User: How does a small helical binder grip a sheet where greasy side chains lie among charged ones? The target is a DUF402 domain-containing protein from Chloroflexota.

Target sequence: MAEGEIIEVKRKLDGSEERFTTELVHRSPSLLLVLYRIERGENSLDSYGCFWRRRPYGCYHIVRPPGAPDAGREVLSRFDVLRDVAIEGDEVRYLDLLLDLVVRVDAAGRIRTRWEDEHEVEAALASGLLDAAGGAYVARARRTLGRRHRRVVGEIRALLRRLGRIE

Starting minibinder: MEDEGDDELYAAFRDFLRGLLRDKREREAKSRAAERVDAILSRYERLLANIHSIKPYDLFPAAQRIERRLEDEVREVEAAAQ

Backbone model:
Amino acid sequence: MAEGEIIEVKRKLDGSEERFTTELVHRSPSLLLVLYRIERGENSLDSYGCFWRRRPYGCYHIVRPPGAPDAGREVLSRFDVLRDVAIEGDEVRYLDLLLDLVVRVDAAGRIRTRWEDEHEVEAALASGLLDAAGGAYVARARRTLGRRHRRVVGEIRALLRRLGRIE
Amino acid sequence: MEDEGDDELYAAFRDFLRGLLRDKREREAKSRAAERVDAILSRYERLLANIHSIKPYDLFPAAQRIERRLEDEVREVEAAAQ
């Protein structure tokens, strides 16, 4: 069965949208998994985008591609706080709520984390672009990601192994 | 802020952009629009000098935007030359 194309539709708080064409990898009732590849020379990378219907976040899990000496090695995961994730037909649509968690694995296999764009959330609240309910949603998602990011990365990697995408 | 993961992302993006521009320049070298294509490519080459102004975690969206936009821009100038 040939893999299809998925359009990722990133909605922003200012009302604009950004569209990305990706490759469908896997679909289940709760999860959409897509792929975008940077394929040039020895520094090629695969970015797996993971979108869940009922979670306040998505994840881009970046790995070394098949054929590399270190194929499947985890390079970086970026969790984005999202609302209104809708997976319908050949689209995934969501509202980007600015806050990101970057998760890296160092050479010793240790997990390092860093929150990004916290100041953008604060600015959006101050300007009214994000209302108080939106701020509370982001705060809850932040707490959830703080507890779950290791487990979620593990889930993604287990899925990728089951699909034969990493070893 | 710097670690091996960031360096690896920048290396991948740099290789991606250089390769994309080289391939397009070679493919379009004999086009009637070759000079206009070269002008487009030169604009993207200047992005390499400022690559670190893009945060590491934004490099994949940037690559996606560039790939699409470059193809569209080249197609437009080639269509105008036909």
């Amino acid at each position: 069965m040939a893999e299809g194309e998925i359009i990722e539709v990133k909605r922003k708080l200012d009302g604009s949208e950004e569209r990305f064409t990706t490759e469908l990898v896997h679909r289940s009732p709760s999860l959409l998994l897509v792929l975008y590849r940077i394929e040039r020379g020895e520094n090629s990378l695969d970015s797996y985008g993971c979108f869940w219907r009922r979670r306040p976040y998505g994840c881009y899990h970046i790995v070394r591609p098949p054929g590399a000496p270190d194929a499947g090695r985890e390079v970086l995961s970026r969790f984005d706080v999202l609302r209104d994730v809708a997976i319908e037909g050949d689209e995934v649509r969501y509202l980007d709520l600015l806050l990101d968690l970057v998760v890296r694995v160092d050479a010793a296999g240790r997990i390092r984390t860093r929150w990004e764009d916290e100041h953008e959330v604060e600015a959006a609240l101050a300007s009214g672009l994000l209302d108080a309910a939106g701020g509370a949603y982001v705060a809850r998602a932040r707490r959830t990601l703080g507890r779950r990011h290791r487990r979620v990365v593990g889930e993604i990697r287990a899925l990728l192994r089951r699909l034969g995408r990493i070893e | 802020m710097e670690d091996e993961g960031d360096d690896e992302l920048y290396a991948a993006f740099r290789d991606f952009l250089r390769g994309l521009l080289r391939d397009k320049r070679e493919r379009e070298a004999k086009s009637r629009a070759a000079e206009r294509v070269d002008a487009i490519l030169s604009r993207y080459e200047r992005l390499l000098a400022n690559i670190h102004s893009i945060k590491p975690y934004d490099l994949f969206p940037a690559a996606q935007r560039i790939e699409r936009r470059l193809e569209d821009e080249v197609r437009e100038v080639e269509a105008a030359a036909q």

Reply: It has to cover the nonpolar patches while leaving nearby charges with partners or access to water. Here it uses its first and third helices. All structures and outcomes that follow are model predictions, untested by experiment.

User: What happens if the binder's glutamate 4 goes to phenylalanine and glutamate 8 to tryptophan?

Reply: Glu4 has no steady partner, while Glu8 forms salt bridges with target Arg64 and Arg73 and rests on Val75. Computed binding goes down sharply, and the mutant cannot be placed reliably. Losing those bridges may contribute.

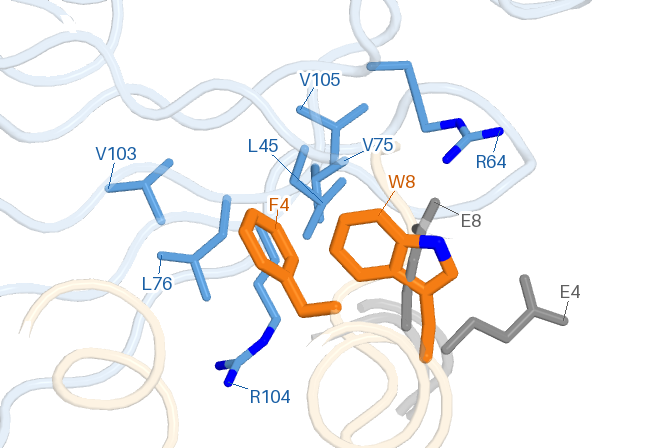
Glutamate 4 to phenylalanine and glutamate 8 to tryptophan, overlaid on the parent pose near target Arg64, Val75 and Arg104, with old side chains gray, new ones orange and target residues blue. The close-ups each come from a single predicted structure, whose polar contacts are dashed; the description keeps to bonds found in a majority of the models.

User: And phenylalanine 16 to tyrosine with glutamine 64 to isoleucine?

Reply: Phe16 leans on target Ile38, and Gln64 on target Phe20 and Tyr36. Computed binding goes far down, leaving no trustworthy pose. An added hydroxyl or a branched side chain might fit these nonpolar contacts poorly.

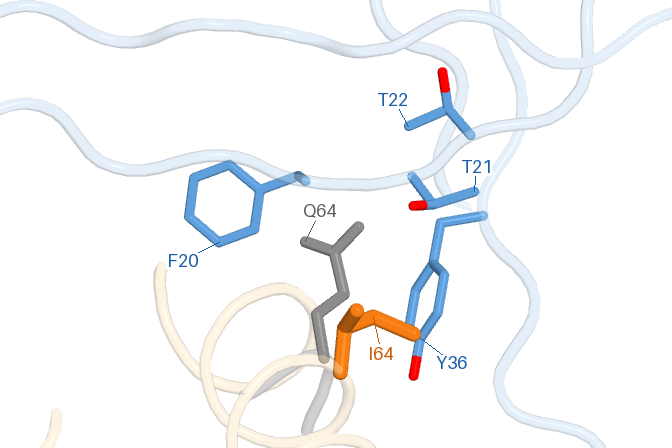
Glutamine 64 to isoleucine, overlaid on the parent pose beside target Phe20 and Tyr36.

User: Glutamate 8 to lysine and alanine 63 to isoleucine?

Reply: Glu8 pairs with the target arginines, and Ala63 touches target Ile38. Down goes computed binding, by a wide margin, and the pose is uncertain. Lysine could be repelled where glutamate is attracted, or isoleucine could be too bulky.

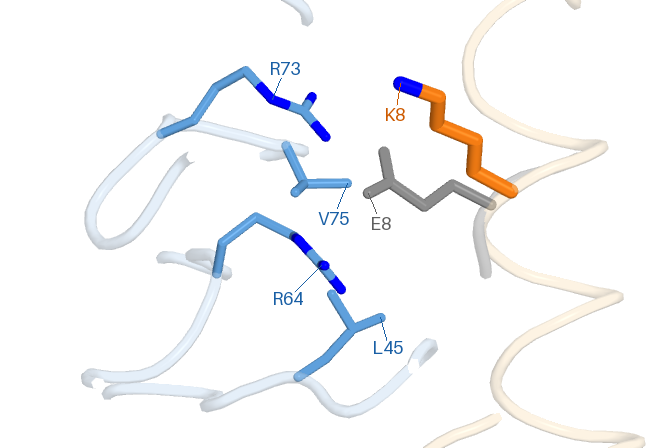
Glutamate 8 to lysine, overlaid on the parent pose near target Arg64 and Arg73.

User: What about glutamine 64 to histidine and arginine 65 to lysine?

Reply: Gln64 lies against the target's aromatic rings, and Arg65 bridges to target Glu18. Computed binding goes down steeply, with no dependable placement. Lysine keeps the charge, so shape may matter, but the cause is unclear.

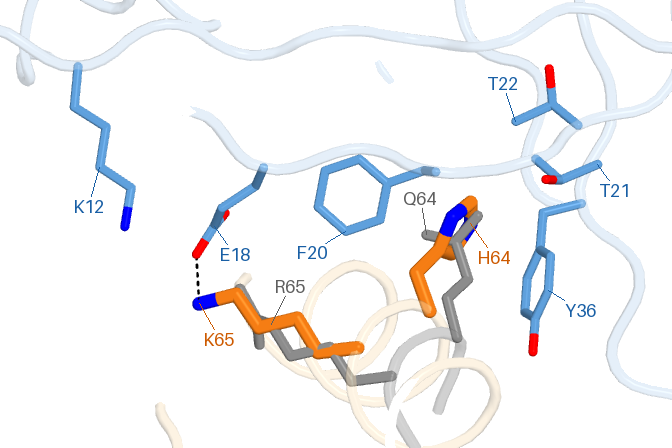
Glutamine 64 to histidine and arginine 65 to lysine, near target Glu18, Phe20 and Tyr36.

User: Proline 61 to aspartate and glutamine 64 to methionine?

Reply: Pro61 only grazes target Phe20 and Arg78, while Gln64 meets Phe20 and Tyr36. Computed binding goes up greatly, and this becomes the parent sequence. Asp61 bridges to target Lys10 and Arg78, Met64 keeps the aromatic contacts, and binder Ala63 now reaches Tyr36. Charge pairing and a flexible nonpolar chain could both help, though their shares are unknown.

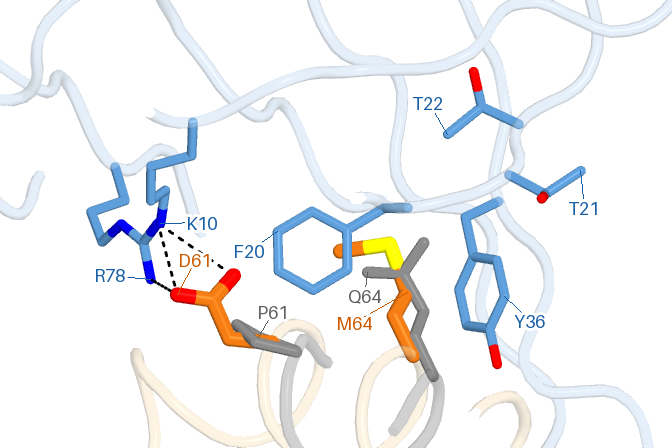
Proline 61 to aspartate and glutamine 64 to methionine, with target Lys10, Phe20, Tyr36 and Arg78.

User: Isoleucine 54 to valine and tyrosine 57 to serine?

Reply: Ile54, in a loop, has no lasting target contact. Tyr57 lies against target Arg78, Val102 and Glu116, hydrogen bonding to Glu116 and, through backbone, to Arg78. The pair sends computed binding far down, without a credible pose. Either lost ring contact or an altered loop could be responsible.

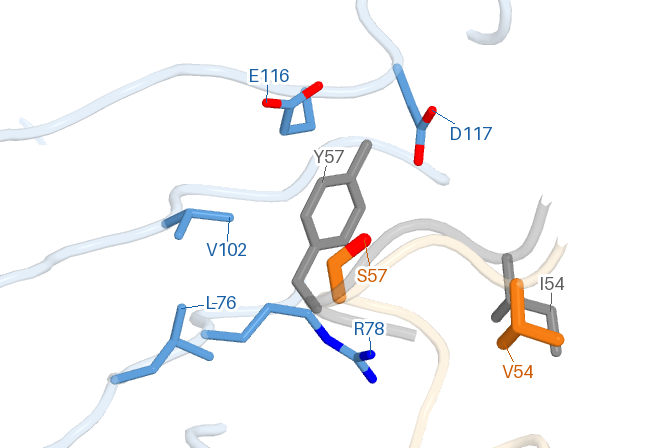
Isoleucine 54 to valine and tyrosine 57 to serine, overlaid on the parent pose near target Arg78, Val102 and Glu116.

User: Alanine 12 to leucine with arginine 65 to methionine?

Reply: Ala12 sits against target Asn43 and Leu45, and Arg65 pairs with target Glu18. Computed binding goes down heavily. Leu12 keeps its neighbours, and Met65 touches Glu18 and Phe20 without a salt bridge. Despite new contacts elsewhere, binder Glu8 loses target Arg64, and binder Leu9 leaves target Ile62 and Val75. Leucine may be wedging the first helix away.

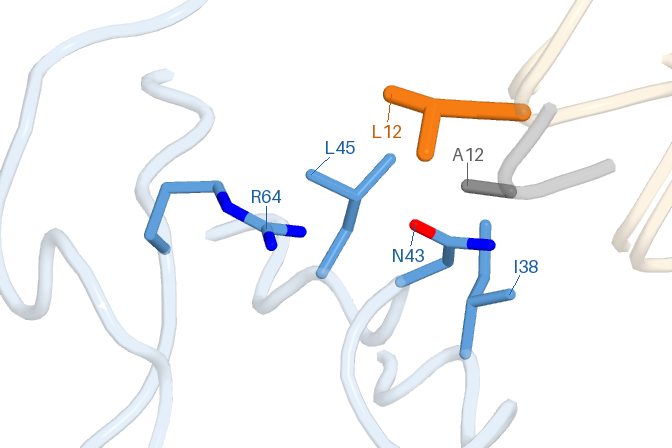
Alanine 12 to leucine, beside target Asn43 and Leu45.

User: Leucine 20 to tryptophan and phenylalanine 60 to leucine?

Reply: Leu20 brushes target Arg40. Phe60 nestles among target Tyr36, Ile38, Leu45, Asp46, Ser47 and Ile62. Computed binding goes down a long way, and no convincing complex emerges. Leucine may underfill that pocket, although tryptophan could also interfere.

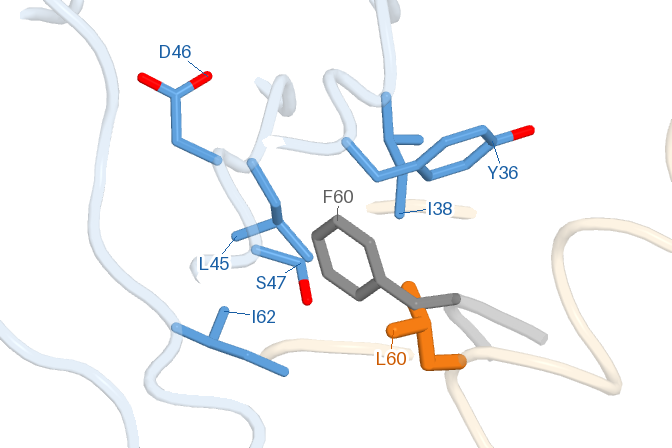
Phenylalanine 60 to leucine, among target Tyr36, Ile38, Leu45 and Ile62.

User: Aspartate 6 to tryptophan and leucine 9 to methionine?

Reply: Asp6 bridges to target Arg104, and Leu9 touches target Ile62 and Val75. Computed binding goes down markedly. The binder shifts, with Trp6 against target Arg40 and Leu45 and Met9 lacking a steady partner. The original pair probably helps position the first helix.

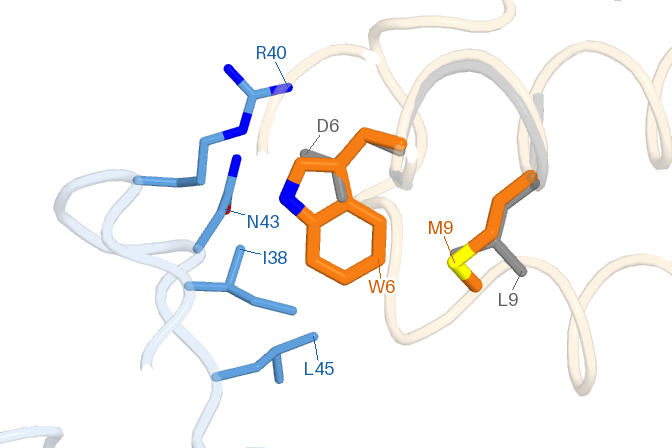
Aspartate 6 to tryptophan and leucine 9 to methionine, with the parent overlaid on the new pose near target Arg40 and Leu45.

User: Alanine 11 to serine and phenylalanine 60 to serine?

Reply: Ala11 just reaches target Asn43, while Phe60 occupies the pocket. For this mutant, computed binding goes far down and the placement is unreliable. Small, polar serine would presumably leave the pocket's greasy walls uncovered.

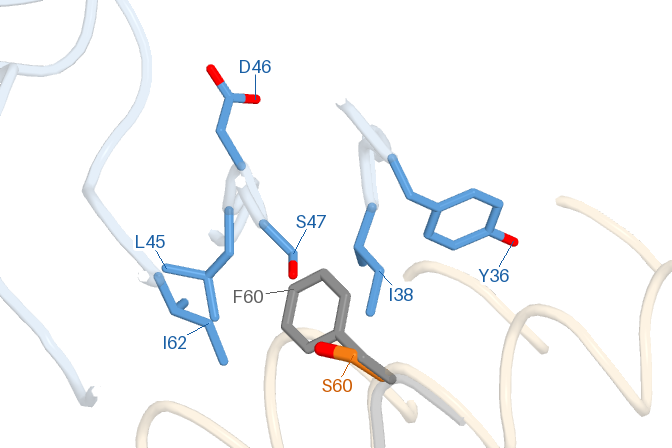
Phenylalanine 60 to serine, overlaid on the parent pose among target Tyr36, Ile38, Leu45 and Ile62.

User: Proline 56 to isoleucine and phenylalanine 60 to valine?

Reply: Pro56 skims target Arg104 at the start of the third helix, near Phe60 in its pocket. Computed binding goes down sharply, with no settled pose. Valine is nonpolar but perhaps too short, and losing proline could disturb the helix's start.

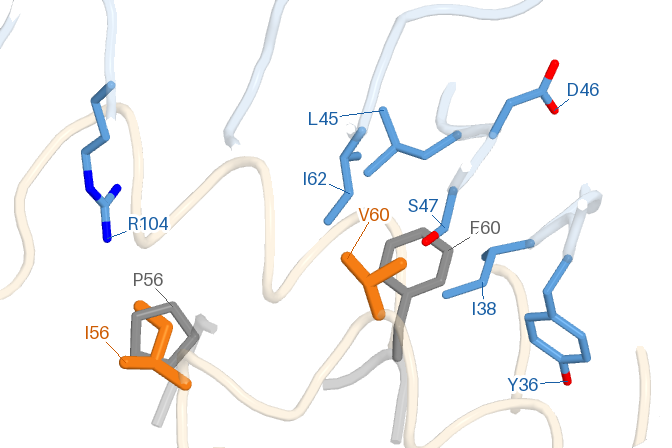
Proline 56 to isoleucine and phenylalanine 60 to valine, overlaid on the parent pose near target Tyr36, Ile62 and Arg104.

User: Alanine 12 to leucine, now with glutamate 67 to valine?

Reply: Ala12 adjoins target Asn43 and Leu45, and Glu67 hydrogen bonds to target Tyr36. Computed binding goes down substantially, and the arrangement is doubtful. Crowding by leucine would fit both mutants carrying it, but valine also cannot make the hydrogen bond.

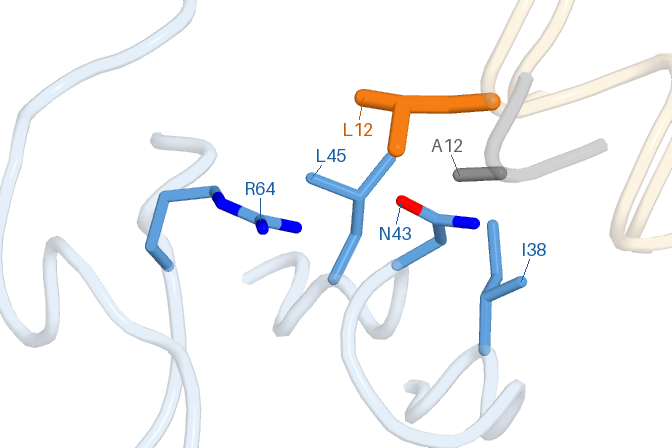
Alanine 12 to leucine, near target Ile38, Asn43 and Leu45.

User: Alanine 11 to threonine and arginine 68 to aspartate?

Reply: Ala11 lightly touches target Asn43, and Arg68 lies along target Arg19. Computed binding goes down greatly, with no reliable pose. These modest contacts don't explain it, though both new residues favor helices less.

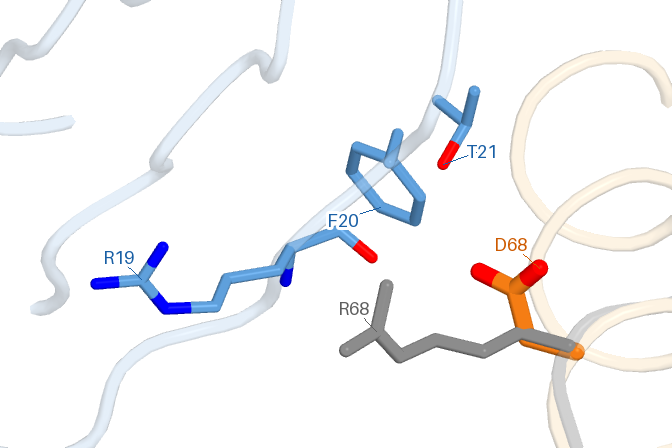
Arginine 68 to aspartate, overlaid on the parent pose near target Arg19 and Phe20.

User: Tyrosine 57 to serine, this time with leucine 59 to valine?

Reply: Tyr57 spans target Arg78, Val102 and Glu116, while Leu59 has no consistent target contact. Computed binding goes up, making this the parent sequence. Ser57 keeps the hydrogen bonds to Arg78 and Glu116, and Val59 grazes target Ile38. Binder Lys55 gains bridges to target Glu116 and Asp117, and binder Glu2 to target Arg114, though Ala63 loses Tyr36. Removing the ring may give Lys55 room, but neither change is isolated. The earlier drop with Ser57 now casts suspicion on Val54.

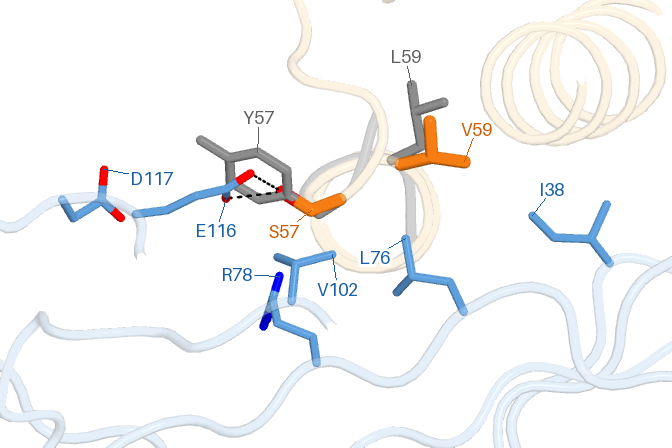
Tyrosine 57 to serine and leucine 59 to valine, with target Ile38, Arg78, Glu116 and Asp117.

User: Aspartate 6 to glutamate and isoleucine 54 to valine?

Reply: Asp6 pairs with target Arg104, and Ile54 has no regular target partner. Computed binding goes far down. Glu6 switches to target Arg114, binder Glu2 loses that bridge, and binder Leu9 leaves target Val75. Val54 still makes no steady contact. The longer acid may displace the first helix, or Ile54 may support the binder's own fold.

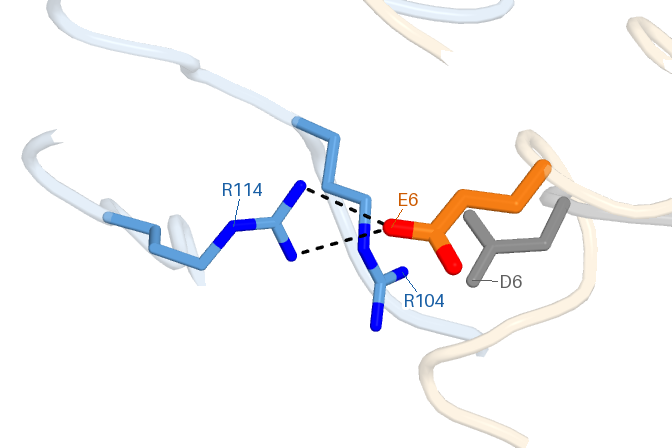
Aspartate 6 to glutamate, with target Arg104 and Arg114.

User: Which design is best overall, and what does this target want?

Reply: The best carries Ser57, Val59, Asp61 and Met64, with a confidently modelled interface and computed binding far above the start.

Final sequence: MEDEGDDELYAAFRDFLRGLLRDKREREAKSRAAERVDAILSRYERLLANIHSIKPSDVFDAAMRIERRLEDEVREVEAAAQ

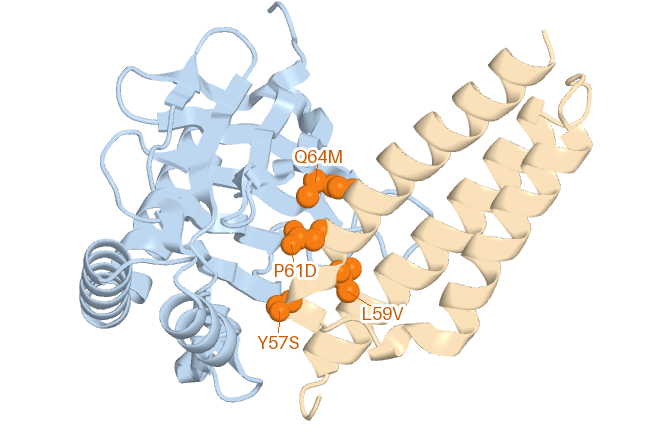
The final complex, with the target pale blue, the binder pale orange and side chains that differ from the start as orange spheres.

Reply: The predictions favor a nonpolar centre on the binder: Phe60 in the pocket, flexible Met64 against target Phe20 and Tyr36, Phe16 on target Ile38, Leu9 on target Val75, and small alanines at 12 and 63.

Around it, they favor acids facing the target's bases: Asp6 to Arg104, Glu8 to Arg64 and Arg73, and Asp61 to Lys10 and Arg78. Binder Lys55 and Arg65 meet target acids, and serine can supply the hydrogen bonds at 57.

They argue against shrinking Phe60 or Ile54, enlarging Ala12, replacing Asp6, or removing the charge pairing at 8 and 65. Because every mutant combines changes, each preference remains an inference.